The target is the HTH-type transcriptional regulator CysL from Burkholderiaceae, possibly one domain of it.

Target sequence: MMTPLNWDLCRTFLAVLTEGSLSGAARALGITQPTVGRHIASLEAVLGQTLFTRSQTGLLPTDAAASLRVVTRV

Starting antibody Fv, numbered sequentially along each chain: VH: QVQLQQSGPELVRPGVSVKISCKGSGYTIKEYGMHWVKQSHAESLEWIGVILGALDWTNYNQKFKDKATMTVDISSSTAYLELARLTSEDSAIYYCARVDEKSKAFAYWGQGTLVTVSS VL: DIVMTQTPKFLLVSAGDKVTITCKASQSVSNLLTWYQQKPGQSPKLLIYYASNRHTGVPDRFTGSGYGTDFTFTISTVQAEDLAVYFCQQRKSSPLTFGGGTKVEIK

This is the structural model for those sequences.
Amino acid sequence: MMTPLNWDLCRTFLAVLTEGSLSGAARALGITQPTVGRHIASLEAVLGQTLFTRSQTGLLPTDAAASLRVVTRV
Amino acid sequence: QVQLQQSGPELVRPGVSVKISCKGSGYTIKEYGMHWVKQSHAESLEWIGVILGALDWTNYNQKFKDKATMTVDISSSTAYLELARLTSEDSAIYYCARVDEKSKAFAYWGQGTLVTVSS
Amino acid sequence: DIVMTQTPKFLLVSAGDKVTITCKASQSVSNLLTWYQQKPGQSPKLLIYYASNRHTGVPDRFTGSGYGTDFTFTISTVQAEDLAVYFCQQRKSSPLTFGGGTKVEIK
Repeated sequence: MMTPLNWDLCRTFLAVLTEGSLSGAARALGITQPTVGRHIASLEAVLGQTLFTRSQTGLLPTDAAASLRVVTRV
Repeated sequence: QVQLQQSGPELVRPGVSVKISCKGSGYTIKEYGMHWVKQSHAESLEWIGVILGALDWTNYNQKFKDKATMTVDISSSTAYLELARLTSEDSAIYYCARVDEKSKAFAYWGQGTLVTVSS
Repeated sequence: DIVMTQTPKFLLVSAGDKVTITCKASQSVSNLLTWYQQKPGQSPKLLIYYASNRHTGVPDRFTGSGYGTDFTFTISTVQAEDLAVYFCQQRKSSPLTFGGGTKVEIK
């Protein structure tokens, strides 16, 4: 039984961090932008932490995202 | 149905440590973040942090980083909060809490654990 | 840290009165603002999430509104069982922070 925190969610998260946008992550992963959005939303829901905020300049990672990056990169 | 059952009240002396438990049922505890919240009095709630057992991931409020240690025992479906070097400032009710997926808000709370540090 | 300033600290009202509680954030939290109710001797209970959405089973008399820094929570017709402390909480950034609470008493 796969957990909600399967490696697909973590991979999507890392791609969004790298690309700086949902659309960039979608292109990098070969999936749709709505799917990227759902993966991030699912990850945020299980953590109870916001990982990205939207600004006029695009997506900004939160401090929670920075700490999560450390454990998901390995 | 999700339920969070906490350990009973603690009366302790200054300088020792205490470890509070929160047993989760009705879901797989390692798959969701377990949050801890301190209530020093009726109008003071403070977020301590969150732990996700599946990734060994924690995110602490820096105010509590040297005071609190969060762990999860997956086999017993129990989360723990350890409070070190207790002082009277640590006397409080401590809650475990989990978010609801739809609201991303604390829909599930333990009943609270009273910690009293005698002076 | 995002400071949540909640006013008033205390309300003494009559059953049937309208209660209005304000929560002000030190920086924008967009709509990531939650309201909780804590009755005496109980754990907090989720009332409103995303600033304005009622949680399942929450009566219509409880409403929330606002965006950014200024948020309002209203009990349209307060009832005796609404005696509680009410808290706002932001979830925009870590650490998650709560307002200082508003104690509502019914005379």

All structures and binding effects here are predicted by computation, not measured.

## Candidate 1

Problem: Is binding predicted to strengthen, weaken or hold with phenylalanine in place of heavy Ala54 and serine in place of heavy Val99?

Solution: It strengthens, by this estimate. Alanine only grazes target Leu5, whereas the larger ring lies against target Leu5, Asn6 and Trp7. Serine trades valine's contact with target Gly48 for a hydrogen bond to the target's Ala45 backbone. Either could explain the gain, and both enter the incumbent, the best design so far.

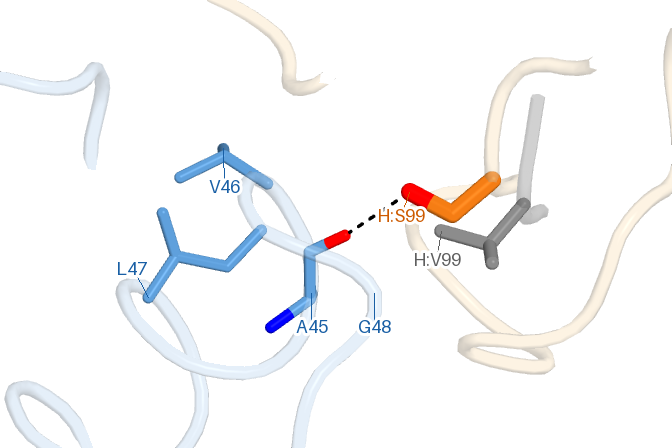
Serine in place of heavy Val99 near target Ala45 to Gly48, with old side chains gray, new ones orange and target residues blue. Only one of the repeated predictions is pictured each time, with dashes for its possible hydrogen bonds; some don't hold up in repeat predictions, and the text doesn't count them.

## Candidate 2

Problem: What would you anticipate from glutamine in place of heavy Glu31 and lysine in place of light Arg91?

Solution: Essentially no predicted difference. Glutamine touches target Leu5 and hydrogen-bonds to its backbone, while lysine keeps the backbone bond to target Thr50 and adds a bond to the target's Gly48 backbone. The extra bonds bring no evident benefit, and the incumbent stays.

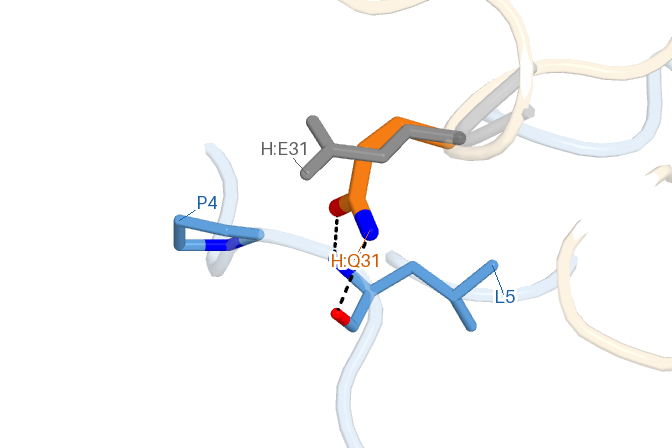
Glutamine in place of heavy Glu31, beside target Pro4 and Leu5.

## Candidate 3

Problem: Does the modelled complex strengthen or weaken with alanine in place of heavy Phe54, valine in place of heavy Ser99 and alanine in place of heavy Glu101?

Solution: It weakens in the model. The two reversions give up the ring's contacts with target Asn6 and Trp7 and the bond to target Ala45. Alanine at heavy 101 still touches target Met2, so the reversions are the likelier cause.

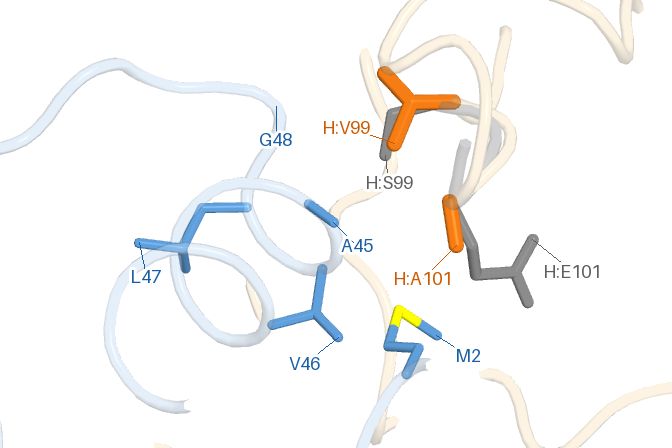
Valine in place of heavy Ser99 and alanine in place of heavy Glu101, near target Met2 and Ala45 to Gly48.

## Candidate 4

Problem: Is binding predicted to be better, worse or the same with alanine in place of heavy Gly53, methionine in place of heavy Glu101 and valine in place of heavy Lys102?

Solution: Better, by prediction. Methionine keeps glutamate's contact with target Met2 and adds target Ala45 and Val46, a nonpolar patch that plausibly suits an uncharged, flexible chain. Heavy 53 and 102 have no lasting target contact before or after, though indirect effects are possible. All three changes are carried forward.

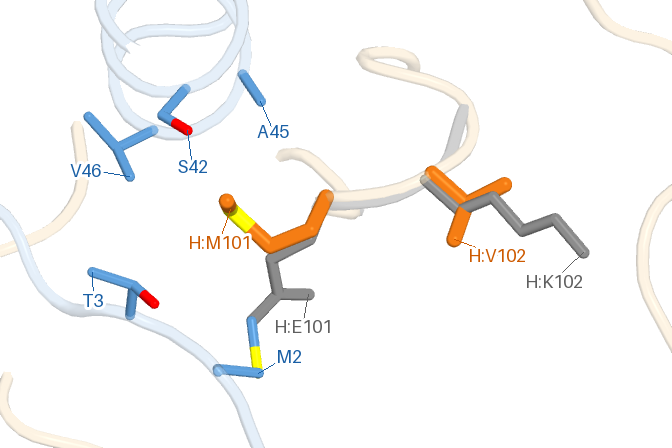
Methionine in place of heavy Glu101 and valine in place of heavy Lys102, near target Met2, Ala45 and Val46.

## Candidate 5

Problem: What is your estimate for tyrosine in place of heavy Phe54 and leucine in place of heavy Ser99?

Solution: Predicted binding weakens greatly. Tyrosine keeps target Leu5 and Trp7 but loses Asn6. Leucine rests against target Gly48 and has no hydroxyl for the Ala45 bond. Heavy Lys104 also loses its salt bridge to target Glu44, suggesting a disturbance along that loop.

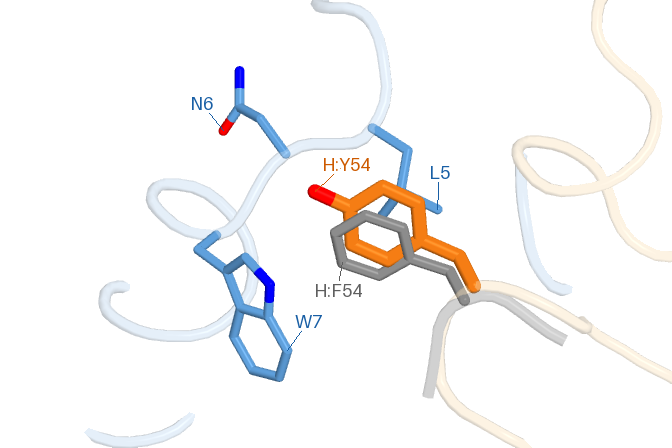
Tyrosine in place of heavy Phe54, beside target Leu5, Asn6 and Trp7.

## Candidate 6

Problem: What outcome would you expect from threonine in place of heavy Glu31 and tryptophan in place of heavy Tyr32?

Solution: A predicted improvement. Threonine settles against target Leu5, which glutamate only brushed, and tryptophan covers target Val46 as tyrosine did. Heavy Met101 also reaches target Ser42. Shedding a charge and enlarging a ring may both suit this nonpolar surface, and the pair joins the incumbent.

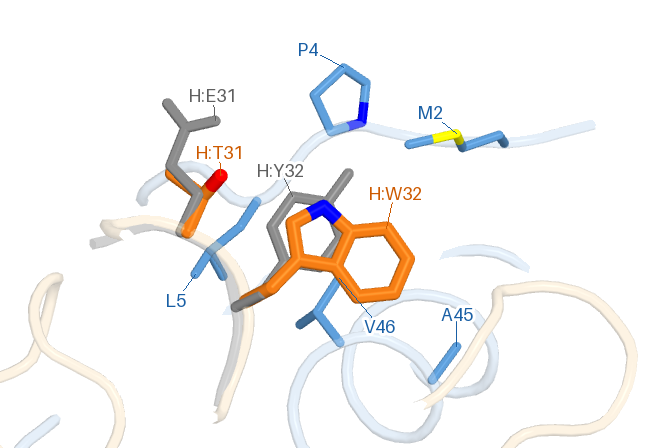
Threonine in place of heavy Glu31 and tryptophan in place of heavy Tyr32, near target Leu5 and Val46.

## Candidate 7

Problem: Do tyrosine in place of heavy Trp47 and phenylalanine in place of light Leu96 strengthen or weaken the modelled complex?

Solution: They weaken it in the model. Tyrosine hydrogen-bonds to target Gln49, where tryptophan packed, and phenylalanine meets the same residue more fully than leucine. These contacts do not explain the decline. Both positions usually help join the heavy and light domains, so that fit may suffer.

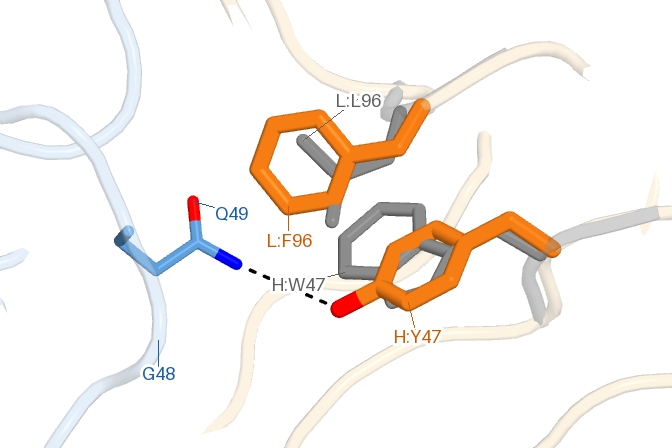
Tyrosine in place of heavy Trp47 and phenylalanine in place of light Leu96, beside target Gly48 and Gln49.

## Candidate 8

Problem: How does the incumbent compare with a candidate carrying tyrosine in place of heavy Thr31, leucine in place of heavy Ala107 and serine in place of light Lys92?

Solution: Predicted binding is about the same. Tyrosine retains target Leu5, and heavy 107 remains without a steady contact. The short serine only skims target Thr53, which lysine lay against, so that contact may matter little. The incumbent stays.

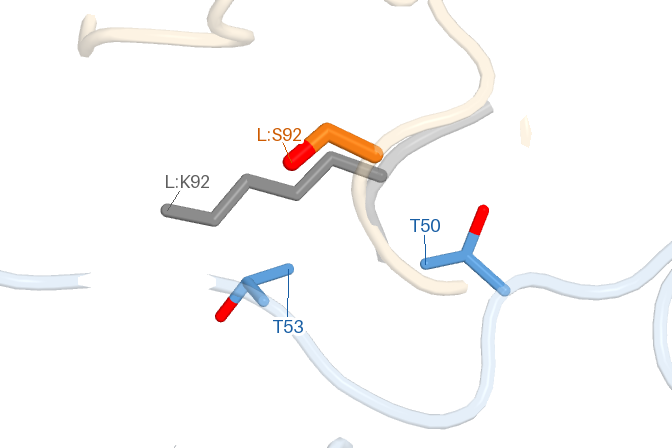
Serine in place of light Lys92, near target Thr50 and Thr53.

## Candidate 9

Problem: Would you estimate that tyrosine in place of heavy Phe54 and arginine in place of light Lys92 strengthen, weaken or preserve binding?

Solution: They preserve it, by this estimate, and are not adopted. Tyrosine keeps target Leu5, Asn6 and Trp7, and arginine keeps target Thr53. Since tyrosine is tolerated here, leucine at heavy 99 becomes the main suspect in candidate 5.

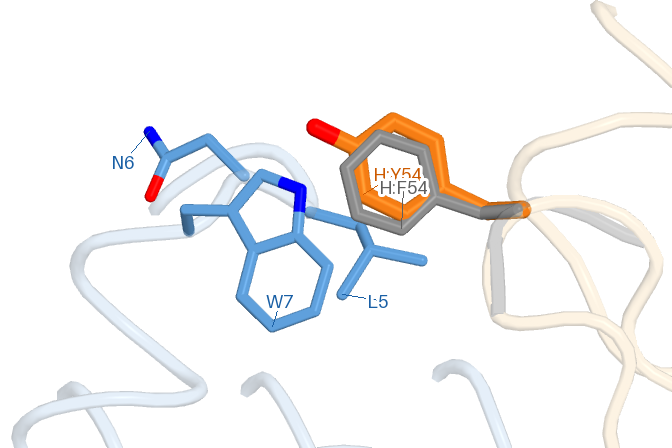
Tyrosine in place of heavy Phe54, with target Leu5, Asn6 and Trp7.

## Candidate 10

Problem: What would you anticipate from aspartate in place of heavy Leu52, alanine in place of heavy Ser99 and lysine in place of light Arg91?

Solution: A large predicted decline. The antibody binds in a different pose, with aspartate bonding to target Ser42 where leucine had nestled against target Leu5 and Leu47. A charge probably fits poorly between those leucines. Alanine also forfeits the bond to target Ala45, while lysine keeps the backbone bond to target Thr50.

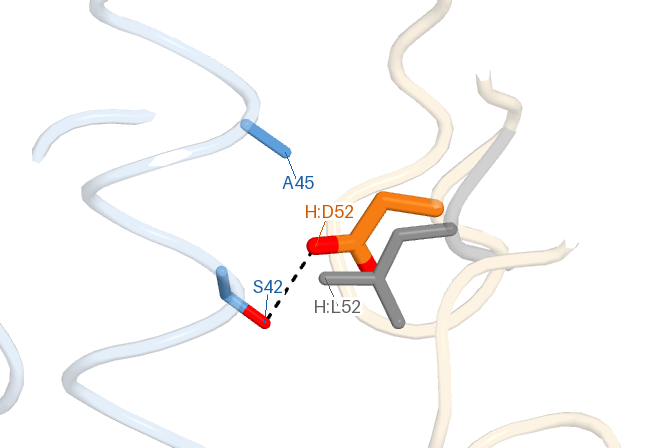
Aspartate in place of heavy Leu52 near target Ser42 and Ala45, with the old binder laid onto the new pose.

## Candidate 11

Problem: Does the modelled complex strengthen or weaken with tyrosine in place of heavy Asp100, arginine in place of light Leu32 and arginine in place of light Lys92?

Solution: It weakens sharply in the model. Tyrosine loses aspartate's faint contact with target Ala45, and light Arg32 only grazes target Thr50, which leucine sat against. Light Arg92 adds a hydrogen bond to target Thr53 and was tolerated earlier, so the other two changes look more responsible.

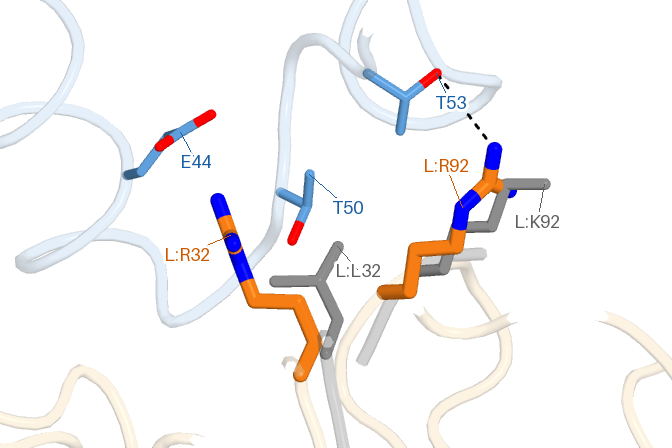
Arginine in place of both light Leu32 and light Lys92, near target Glu44, Thr50 and Thr53.

## Candidate 12

Problem: Is predicted binding better, worse or the same with tyrosine in place of heavy Thr31, glycine in place of heavy Lys104 and tyrosine in place of light Arg91?

Solution: Worse, by prediction. Glycine gives up lysine's salt bridge to target Glu44 and its packing along target Ala41 and Ala45, the likeliest cost. Heavy Tyr31 adds target Pro4 to its Leu5 contact, and light Tyr91 keeps the bond to target Thr50, which needs only the main chain.

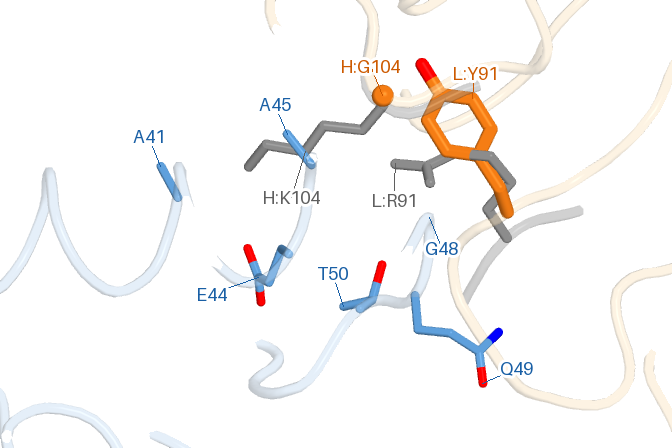
Glycine in place of heavy Lys104 and tyrosine in place of light Arg91, near target Glu44, Ala45 and Thr50.

## Candidate 13

Problem: What is your estimate for isoleucine in place of heavy Asp100 and glutamine in place of heavy Met101?

Solution: Predicted binding weakens. Isoleucine, like aspartate, hardly reaches target Ala45. Glutamine keeps target Met2 and Ala45 but loses Ser42, and its polar amide may suit the patch less well. Aspartate could also have a role in shaping the loop.

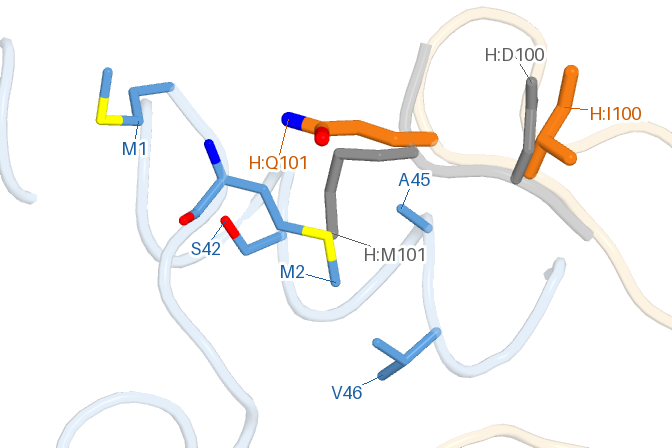
Isoleucine in place of heavy Asp100 and glutamine in place of heavy Met101, near target Met2, Ser42 and Ala45.

## Candidate 14

Problem: What outcome would you expect from threonine in place of heavy Ser99 and phenylalanine in place of light Leu96?

Solution: A predicted decline. Threonine keeps the bond to target Ala45, and phenylalanine presses on target Gly48 and Gln49. However, heavy Trp47 loses contact with target Gln49, and light Arg91 loses its bond to target Thr50. The added bulk may displace these neighbours.

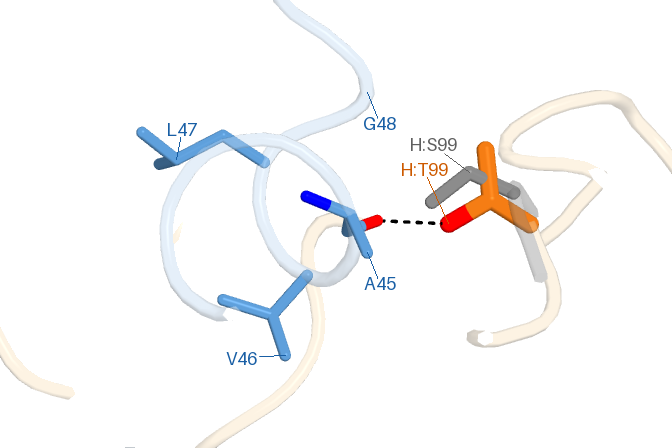
Threonine in place of heavy Ser99, beside target Ala45 to Gly48.

## Candidate 15

Problem: Do arginine in place of heavy Phe54, tyrosine in place of heavy Lys104 and alanine in place of light Ser94 strengthen or weaken the modelled complex?

Solution: They weaken it greatly in the model. Arginine keeps target Leu5 but loses Asn6 and Trp7. Tyrosine bonds to the target's Ala41 backbone but cannot form the salt bridge to target Glu44. Alanine lacks serine's hydrogen bond to target Gln49. All three losses may contribute.

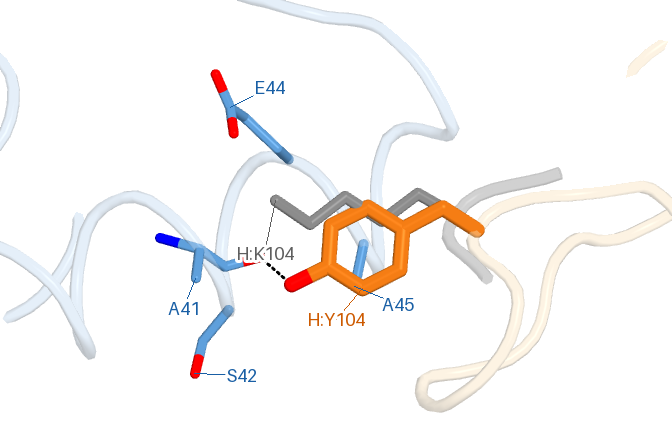
Tyrosine in place of heavy Lys104, near target Ala41, Ser42, Glu44 and Ala45.

## Candidate 16

Problem: Is predicted binding better, worse or the same with isoleucine in place of heavy Leu52, asparagine in place of heavy Ser99 and tryptophan in place of heavy Met101?

Solution: Worse, by prediction. Each new residue keeps its predecessor's contacts, including the bond to target Ala45, yet heavy Leu55 loses target Cys10, Val71 and Thr72. The altered shapes may shift how the antibody sits, though no single change can be blamed.

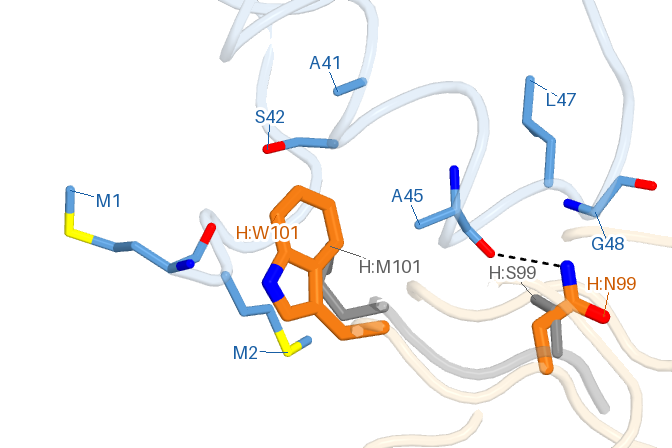
Asparagine in place of heavy Ser99 and tryptophan in place of heavy Met101, near target Met2, Ser42 and Ala45.

## Candidate 17

Problem: Would you estimate that isoleucine in place of heavy Val50 and phenylalanine in place of heavy Leu55 strengthen, weaken or preserve binding?

Solution: They weaken it, by this estimate. Phenylalanine adds target Leu5 and Leu68 to leucine's contacts, while isoleucine touches target Leu47 instead of Gln49. Heavy Trp57 and Asn59 also lose target Gln49, and heavy His35 loses target Gly48. Those losses apparently outweigh the extra packing.

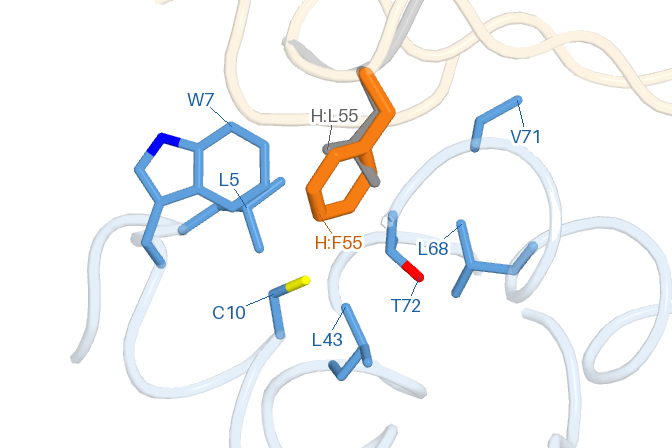
Phenylalanine in place of heavy Leu55, among target Leu5, Trp7, Cys10, Leu68, Val71 and Thr72.

## What the predictions favor

The best design is candidate 6, which combines the changes from candidates 1, 4 and 6 and is predicted to bind far better than the start.

Final sequence: VH: QVQLQQSGPELVRPGVSVKISCKGSGYTIKTWGMHWVKQSHAESLEWIGVILAFLDWTNYNQKFKDKATMTVDISSSTAYLELARLTSEDSAIYYCARSDMVSKAFAYWGQGTLVTVSS VL: DIVMTQTPKFLLVSAGDKVTITCKASQSVSNLLTWYQQKPGQSPKLLIYYASNRHTGVPDRFTGSGYGTDFTFTISTVQAEDLAVYFCQQRKSSPLTFGGGTKVEIK

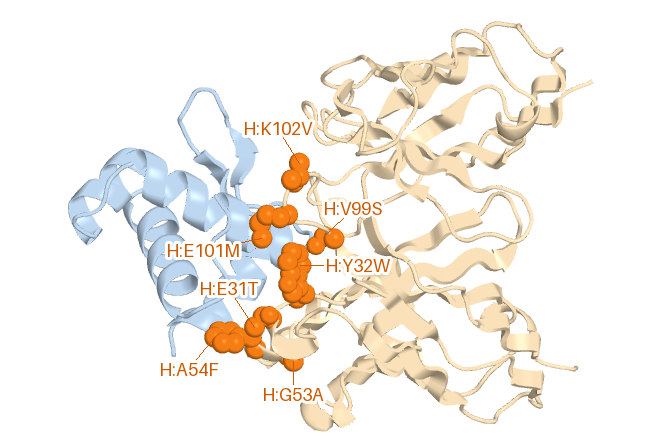
The final complex, with the target pale blue, the binder pale orange and side chains that differ from the start as orange spheres.

The predictions favor nonpolar cover for the target's Leu5, Trp7, Leu47 and Val71: leucines at heavy 52 and 55, an aromatic ring at heavy 54, and heavy Trp57. Around target Met2, Ala45 and Val46, they favor heavy Trp32 and Met101.

Polar anchors complete the modelled interface. Heavy Ser99 bonds to the target's Ala45 backbone, and its small size seems to matter too, since candidates with threonine or asparagine keep the bond yet fare worse. Heavy Lys104 supplies a positive charge for target Glu44. Heavy Gly33 and His35 bond to the target backbone at Val46 and Leu47, while heavy Asn59 and light Ser94 bond to target Gln49.

Heavy 31 and light 92 appear tolerant. Although changes are always tested in groups, the predictions argue against charge at heavy 52 or 54, removing heavy Lys104, and adding bulk near target Gly48 and Gln49.